# Reading a nanobody interface with ThiS

The target is the thiamine biosynthesis protein ThiS from Rhodospirillales.

Target sequence: MSEITSATRPDTIRVTVNGEARHLPQGASLVALLAELGLDTRKVAVERNEEIVPRSTYAATRLEAGDSLEIVHFIGGG

Starting nanobody, numbered sequentially along the chain: EVQLVESGGGLVQPGRSLTLSCAASGFLSDDDIVGWYRQAPGKQRELVAAILGGGTNYADSVKGRFTISRDNAKNSIYLQMNSLRPEDTALYYCARYDIDSPNEERVWGQGTQVTVSS

Predicted structure:
Amino acid sequence: MSEITSATRPDTIRVTVNGEARHLPQGASLVALLAELGLDTRKVAVERNEEIVPRSTYAATRLEAGDSLEIVHFIGGG
Amino acid sequence: EVQLVESGGGLVQPGRSLTLSCAASGFLSDDDIVGWYRQAPGKQRELVAAILGGGTNYADSVKGRFTISRDNAKNSIYLQMNSLRPEDTALYYCARYDIDSPNEERVWGQGTQVTVSS
Repeated sequence: MSEITSATRPDTIRVTVNGEARHLPQGASLVALLAELGLDTRKVAVERNEEIVPRSTYAATRLEAGDSLEIVHFIGGG
Repeated sequence: EVQLVESGGGLVQPGRSLTLSCAASGFLSDDDIVGWYRQAPGKQRELVAAILGGGTNYADSVKGRFTISRDNAKNSIYLQMNSLRPEDTALYYCARYDIDSPNEERVWGQGTQVTVSS
């Protein structure tokens, strides 16, 4: 009796966003994560594994399993 | 190449107010994140308040008491601190980075001491 049943897609990764676990497709970009969270890239700051991510690189930044992201959302203003 | 100089710290009694100033030696664009951090003895540095364009973010411990503002004409950022408490005692740092620059690290000032004590 050794049937293995997977309820999780093998092509997903687990990251942490502001201390909370989140599952993403393998190869997900940072810009895709921000869009999924409903955040305006012009109104956030992102640190990935304690390093600042330049906004110009969000679309090219590929997330990896175990990444720790800190996202600060700026509220108000124009 | 941007340099930051904080000022306005001092020794004050609880319940009083102070205004911290951060003068930048280089251009600060609306795409720069500029903020105030503080470090109390034996604690890690923490974000107090930050501004990006017209948007702000505040630590919960200071909401309603502290206000960050920006004066582009004077190339300066301010922190108005009202209703000061002993737990606000810390070395306060101004910091800046350009969110669009690759490999850019935060630029820090040397800090200004705020001590709230009877």

Every structure and binding effect here is computed, and none is measured.

## CDR2 and the target's F74

Problem: True or false: changing G to A at position 55 makes the nanobody bind less tightly than the starting design.

Solution: False; predicted binding is roughly equal. The glycine only grazes target F74 through G77, while alanine's methyl group rests against F74 and I75. Elsewhere, binder D31 loses its salt bridge to target R55, and binder L52 leaves target K43. The starting design remains the running best.

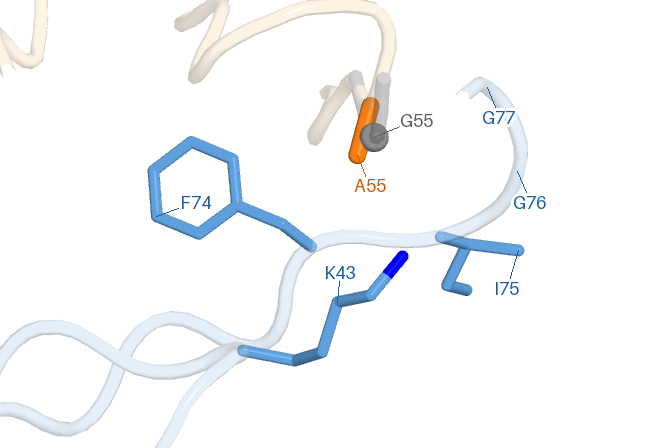
G to A at position 55, with the old side chain gray, the new one orange and target residues, including F74 and I75, blue. Only one of the repeated predictions is pictured each time, with dashes for its possible hydrogen bonds; only those that persist from model to model count as bonds in the text.

Problem: What happens to binding if we go with A to W at position 50?

Solution: Predicted binding gets weaker. The small alanine sits against target F74, where a bulky indole probably lacks room. The candidate cannot be placed reliably on the target, so crowding is only an inference.

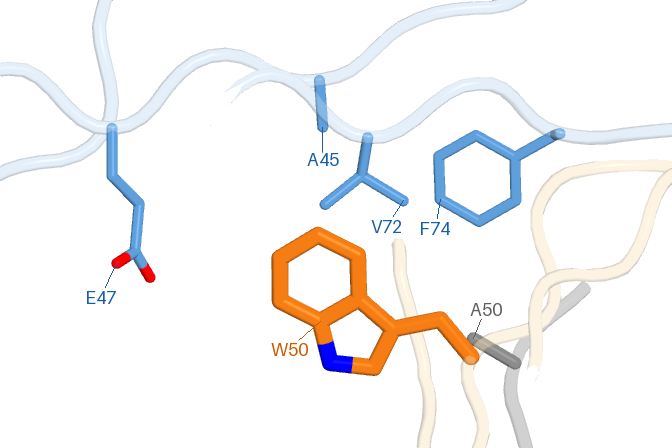
A to W at position 50, with target A45, E47, V72 and F74.

Problem: Does the candidate with L to F at position 52 lose affinity?

Solution: No, computed affinity is preserved. Leucine lies against target K43 and F74, and phenylalanine keeps the F74 contact. Either hydrophobic side chain seems able to cover that ring.

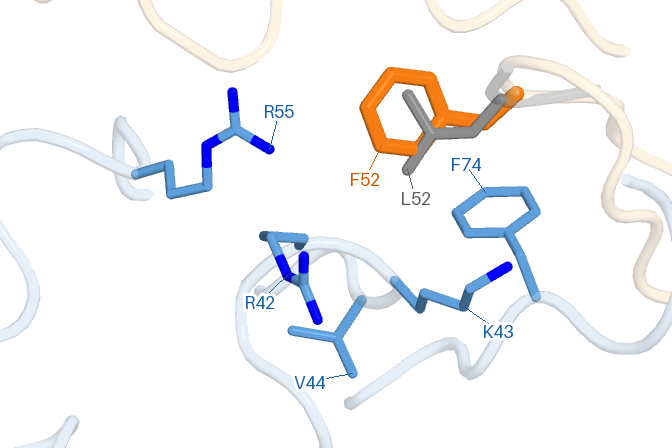
L to F at position 52, with target residues including K43 and F74.

Problem: True or false: with G to I at position 55, the candidate binds less tightly than the running best.

Solution: True, it is predicted to bind far less tightly. Glycine skims target F74 through G77, but isoleucine yields no trustworthy arrangement of the complex. A space that accepts alanine may be too tight for a branched side chain.

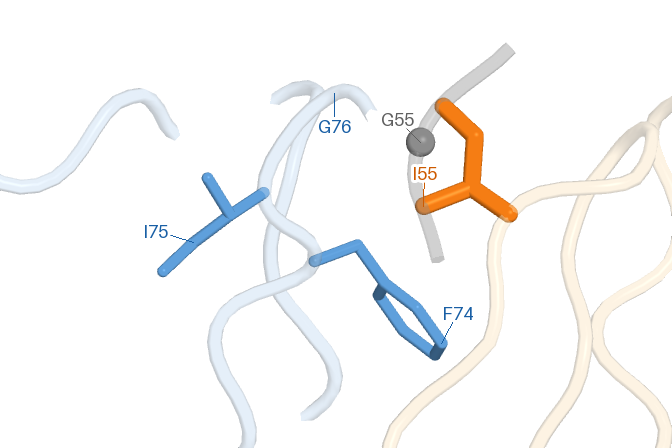
G to I at position 55, with target F74, I75 and G76.

## Polar and aromatic side chains of CDR3 and CDR2

Problem: What happens to binding with E to L at position 104?

Solution: Nothing really; the prediction is roughly unchanged. This CDR3 glutamate hardly reaches target I52, and leucine makes no lasting contact, so the charge appears to contribute little.

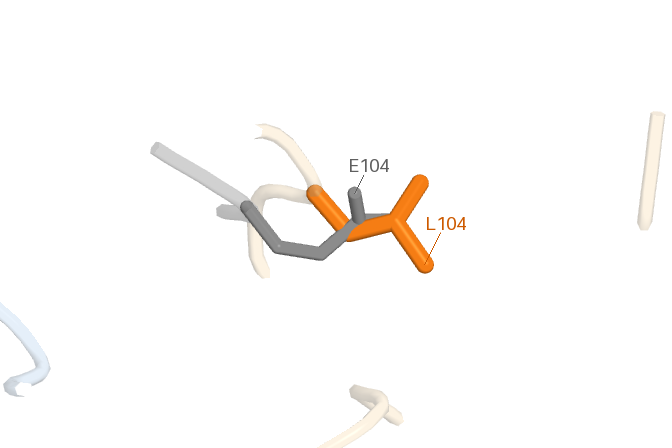
E to L at position 104, with no target residue near enough to draw.

Problem: Does changing Y to W at position 97 cost affinity?

Solution: No, modelled affinity holds. Tyrosine leans on target I52, and the larger tryptophan also reaches target A45. Losses elsewhere may offset that gain: binder D31, L52 and N57 lose contact with target R55, K43 and F74, respectively. The mutation is not carried forward.

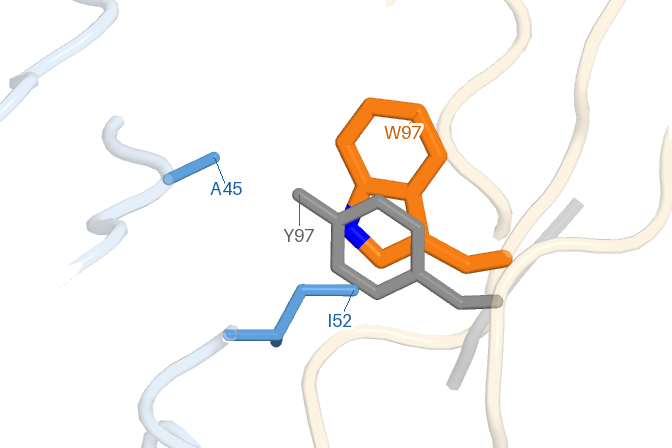
Y to W at position 97, with target A45 and I52.

Problem: True or false: N to V at position 57 loosens binding relative to the running best.

Solution: True, predicted binding is weaker. This CDR2 asparagine nestles against target V72 and F74 and hydrogen-bonds to the backbone of target H73. Valine's side chain cannot form that bond, a plausible cause, although the candidate's placement is uncertain.

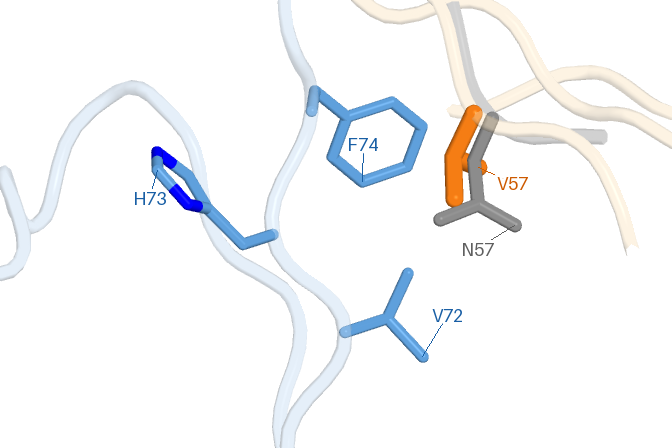
N to V at position 57, with target V72, H73 and F74.

Problem: What happens if we go with D to F at position 100?

Solution: Computed binding weakens. The aspartate lies against target R55 and forms a salt bridge with it, while its backbone hydrogen-bonds to target S56. Phenylalanine gives no dependable model of the complex, but removing the charge opposite an arginine is a likely cost.

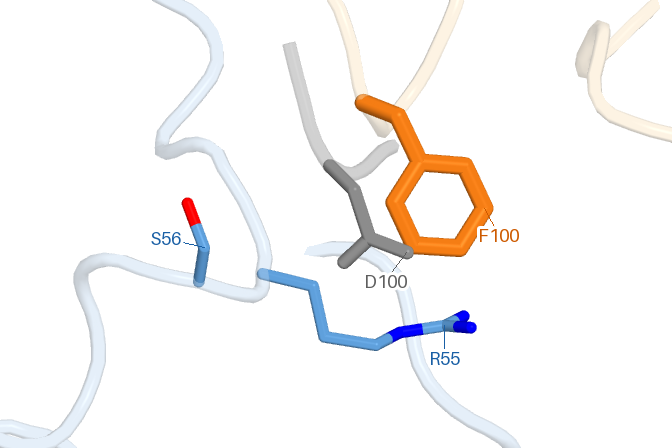
D to F at position 100, with target R55 and S56.

## CDR1 and the surroundings of the target's R55

Problem: Does the candidate with D to S at position 31 lose affinity?

Solution: No, it gains predicted affinity and becomes the running best. The aspartate forms a salt bridge with target R55, which serine merely brushes, and binder L52 loses contact with target K43. These changes do not explain the gain, though they show that a modelled salt bridge is not always worth keeping.

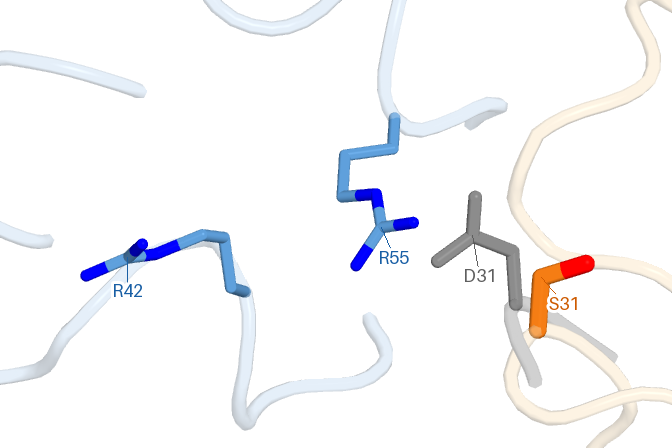
D to S at position 31, with target R42 and R55.

Problem: True or false: adding I to V at position 33 makes the running best bind less tightly.

Solution: False; it is predicted to bind more tightly. Isoleucine presses on target A45 and F74, whereas the shorter valine scarcely meets F74, and binder N57 also comes away from that ring. Relief of crowding is possible, but the contacts alone do not account for the result. The running best now carries S31 and V33.

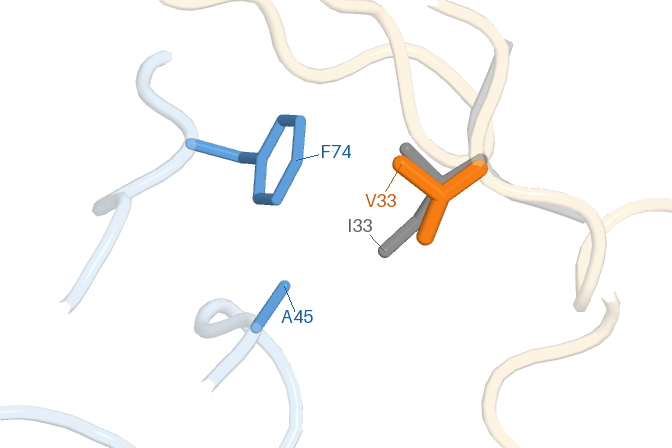
I to V at position 33, with target A45 and F74.

Problem: What does D to E at position 100 do to binding?

Solution: Very little, by prediction. Both acids form the salt bridge with target R55, and the longer glutamate also lies along that arginine. Taken with the phenylalanine result, this suggests that charge matters more than exact length. The running best keeps D100.

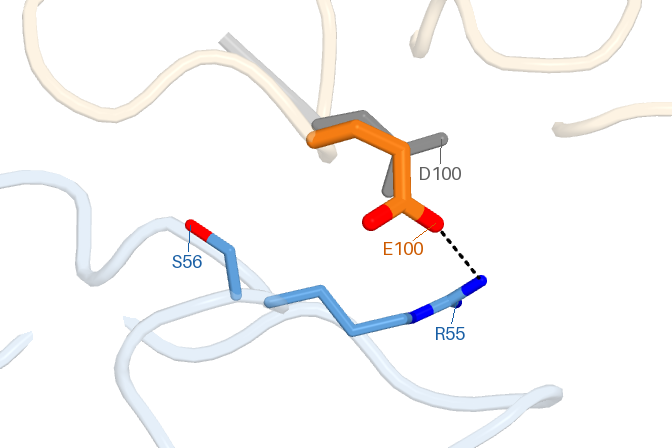
D to E at position 100, with target R55 and S56.

## The target's tail, F74 and I52

Problem: Does G to Y at position 55 lower affinity for the target?

Solution: Yes, predicted affinity falls sharply. Where glycine makes only glancing contact, tyrosine spreads over target K43 and F74 through G77. Binder V33 gains contact with target F74, but binder G54 loses its backbone hydrogen bond to target G77. As with isoleucine, bulk here probably disturbs the fit of the target's tail.

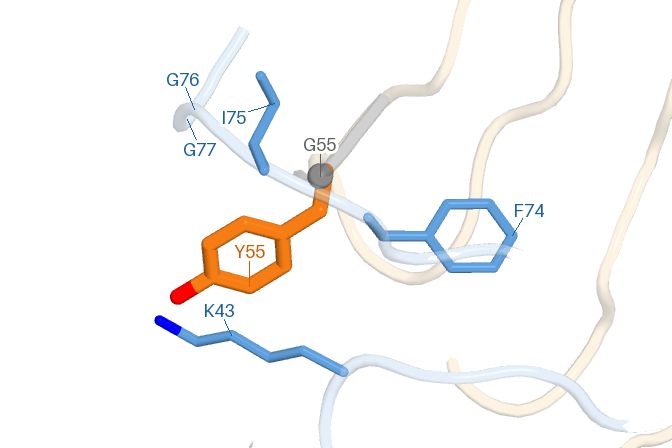
G to Y at position 55, with target K43 and F74 through G77.

Problem: True or false: with S31 and V33 in place, Y to W at position 97 gives looser binding than the running best.

Solution: True, computed binding is weaker. Both rings rest on target I52, but this time tryptophan adds no contact with target A45. Binder V33 meets target F74, while the backbone bond from binder G54 to target G77 disappears. A mutation's effect can evidently depend on the sequence around it.

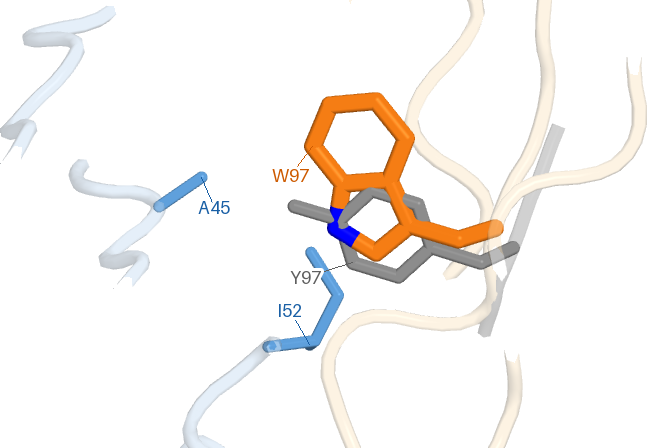
Y to W at position 97, shown beside target A45 and I52.

Problem: What happens to binding if we go with R to A at position 106?

Solution: It gets much weaker in the prediction. Arginine forms a salt bridge with target E47 and lies against target I52, whereas alanine holds on to neither. New contacts from binder V33 and N57 to target F74, and from binder P102 to target P54, apparently fail to compensate.

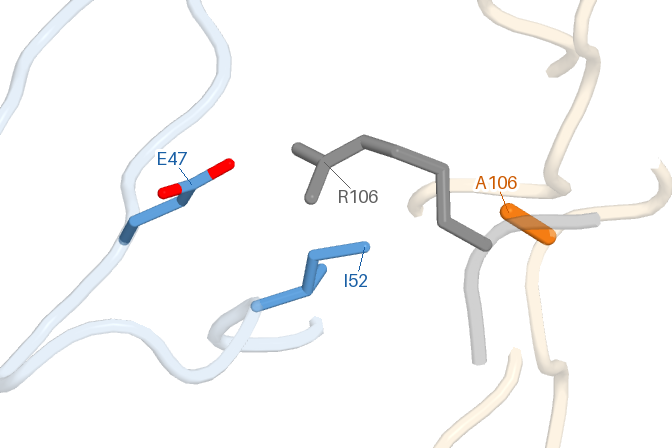
R to A at position 106, with target E47 and I52.

Problem: Does the candidate with L to G at position 52 lose affinity?

Solution: Yes, a large loss is predicted. Leucine covers target F74, which glycine can hardly reach. Binder V33 gains contact with that ring, and the backbone of binder G53 hydrogen-bonds to target K43. Since phenylalanine is tolerated here, the missing hydrophobic bulk is the likely cause, perhaps along with a floppier loop.

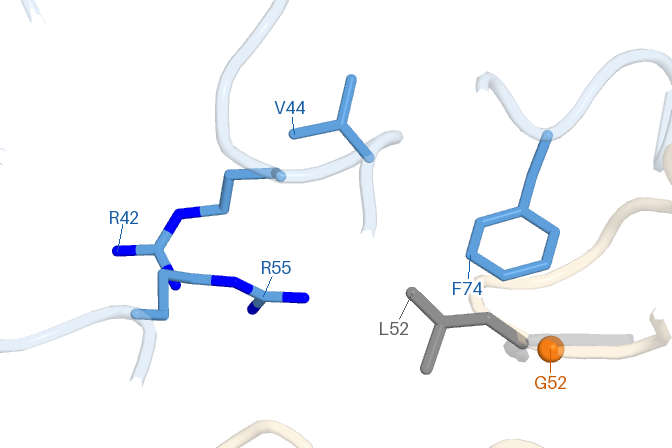
L to G at position 52, with target R42, V44, R55 and F74.

## CDR3 beside the target's I52 and P54

Problem: True or false: with R to N at position 106, the candidate binds less tightly than the running best.

Solution: True, it is expected to bind less tightly. Asparagine loses the salt bridge to target E47 and only grazes target I52, although binder P102 now meets I52 and binder V33 and N57 meet target F74. Like alanine, it seems to lack the reach and charge that suit this spot.

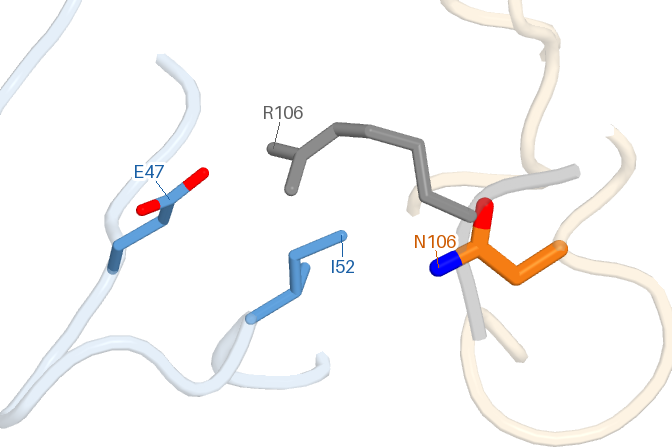
R to N at position 106, with target E47 and I52.

Problem: How does binding respond to E to W at position 104?

Solution: Modelled binding gets weaker. Glutamate just brushes target I52, while tryptophan settles against target E51 and I52, and binder V33 gains contact with target F74. The added contacts do not explain the decline; the large ring may be awkward for the loop to accommodate.

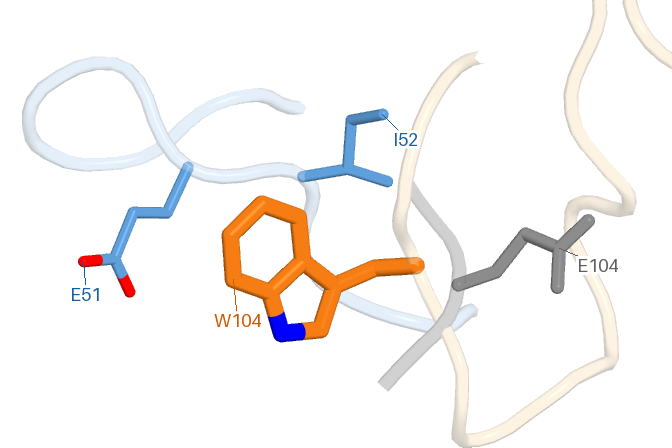
E to W at position 104, with target E51 and I52.

Problem: Does N to V at position 103 cost affinity?

Solution: No, predicted affinity is about the same. Asparagine has only a faint contact with target P54, and valine has no persistent contact, so this side chain seems peripheral. The running best is unchanged.

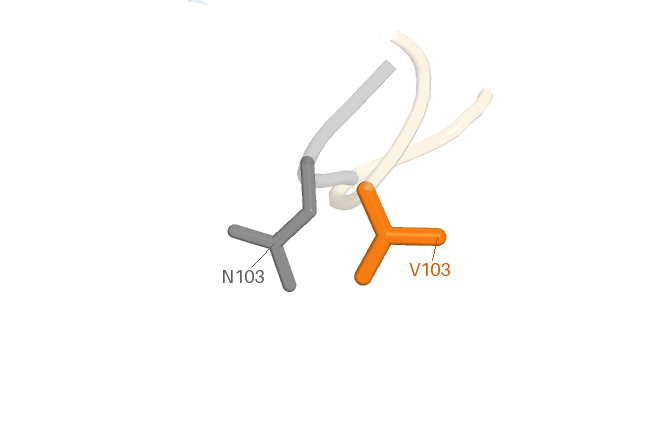
N to V at position 103, with no target residue near enough to draw.

Problem: True or false: E to P at position 104 makes the candidate bind less tightly than the running best.

Solution: False; it is predicted to bind far more tightly and becomes the running best. Where glutamate hardly reaches target I52, proline fits against both I52 and P54. Leucine and tryptophan bring no gain here, so hydrophobicity alone is an unlikely explanation. Proline's compact ring restricts the backbone and may hold CDR3 in a shape that matches this target loop.

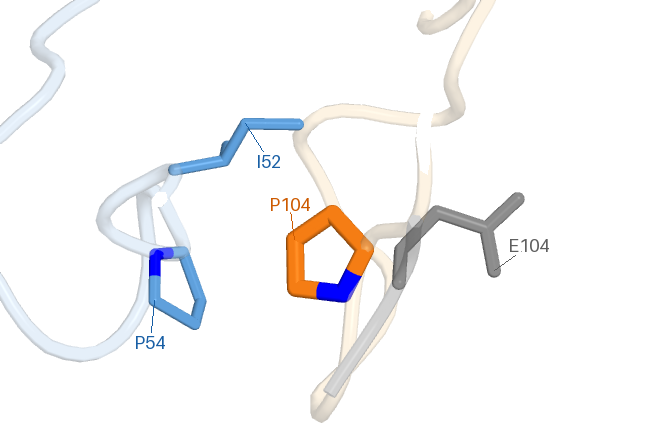
E to P at position 104, with target I52 and P54.

## The whole interface

The best design overall combines D to S at position 31, I to V at position 33 and E to P at position 104. It is predicted to bind far better than the start, and its interface is modelled with confidence.

Its sequence: EVQLVESGGGLVQPGRSLTLSCAASGFLSDSDVVGWYRQAPGKQRELVAAILGGGTNYADSVKGRFTISRDNAKNSIYLQMNSLRPEDTALYYCARYDIDSPNPERVWGQGTQVTVSS

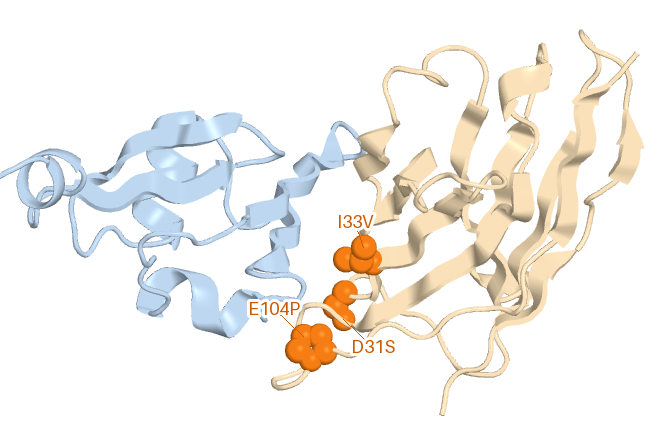
The whole final complex, with the target pale blue, the binder pale orange and side chains that differ from the start as orange spheres.

The predictions favor a binder that cradles target F74 without crowding it. In CDR2, that means a small alanine at position 50, a substantial hydrophobic residue such as leucine or phenylalanine at 52, and glycine or alanine at 55. Binder N57 hydrogen-bonds to the backbone of target H73, while binder T56 pairs backbone to backbone with target I75. In CDR1, the smaller serine at 31 and valine at 33 are preferred.

In CDR3, the predictions favor an acid at position 100 facing target R55 and an arginine at 106 facing target E47. Binder Y97, P104 and R106 gather around target I52, with the proline also meeting target P54. Binder I99, which is never varied, rests on target A45 and R55 and shares a backbone hydrogen bond with the latter.

The changes to avoid in the binder, by these predictions, are bulk at positions 50 and 55, tryptophan at 97 or 104, glycine at 52, valine at 57, and loss of the charge at 100 or 106. Close fit and well-placed charges appear to matter more to this target than extra contact.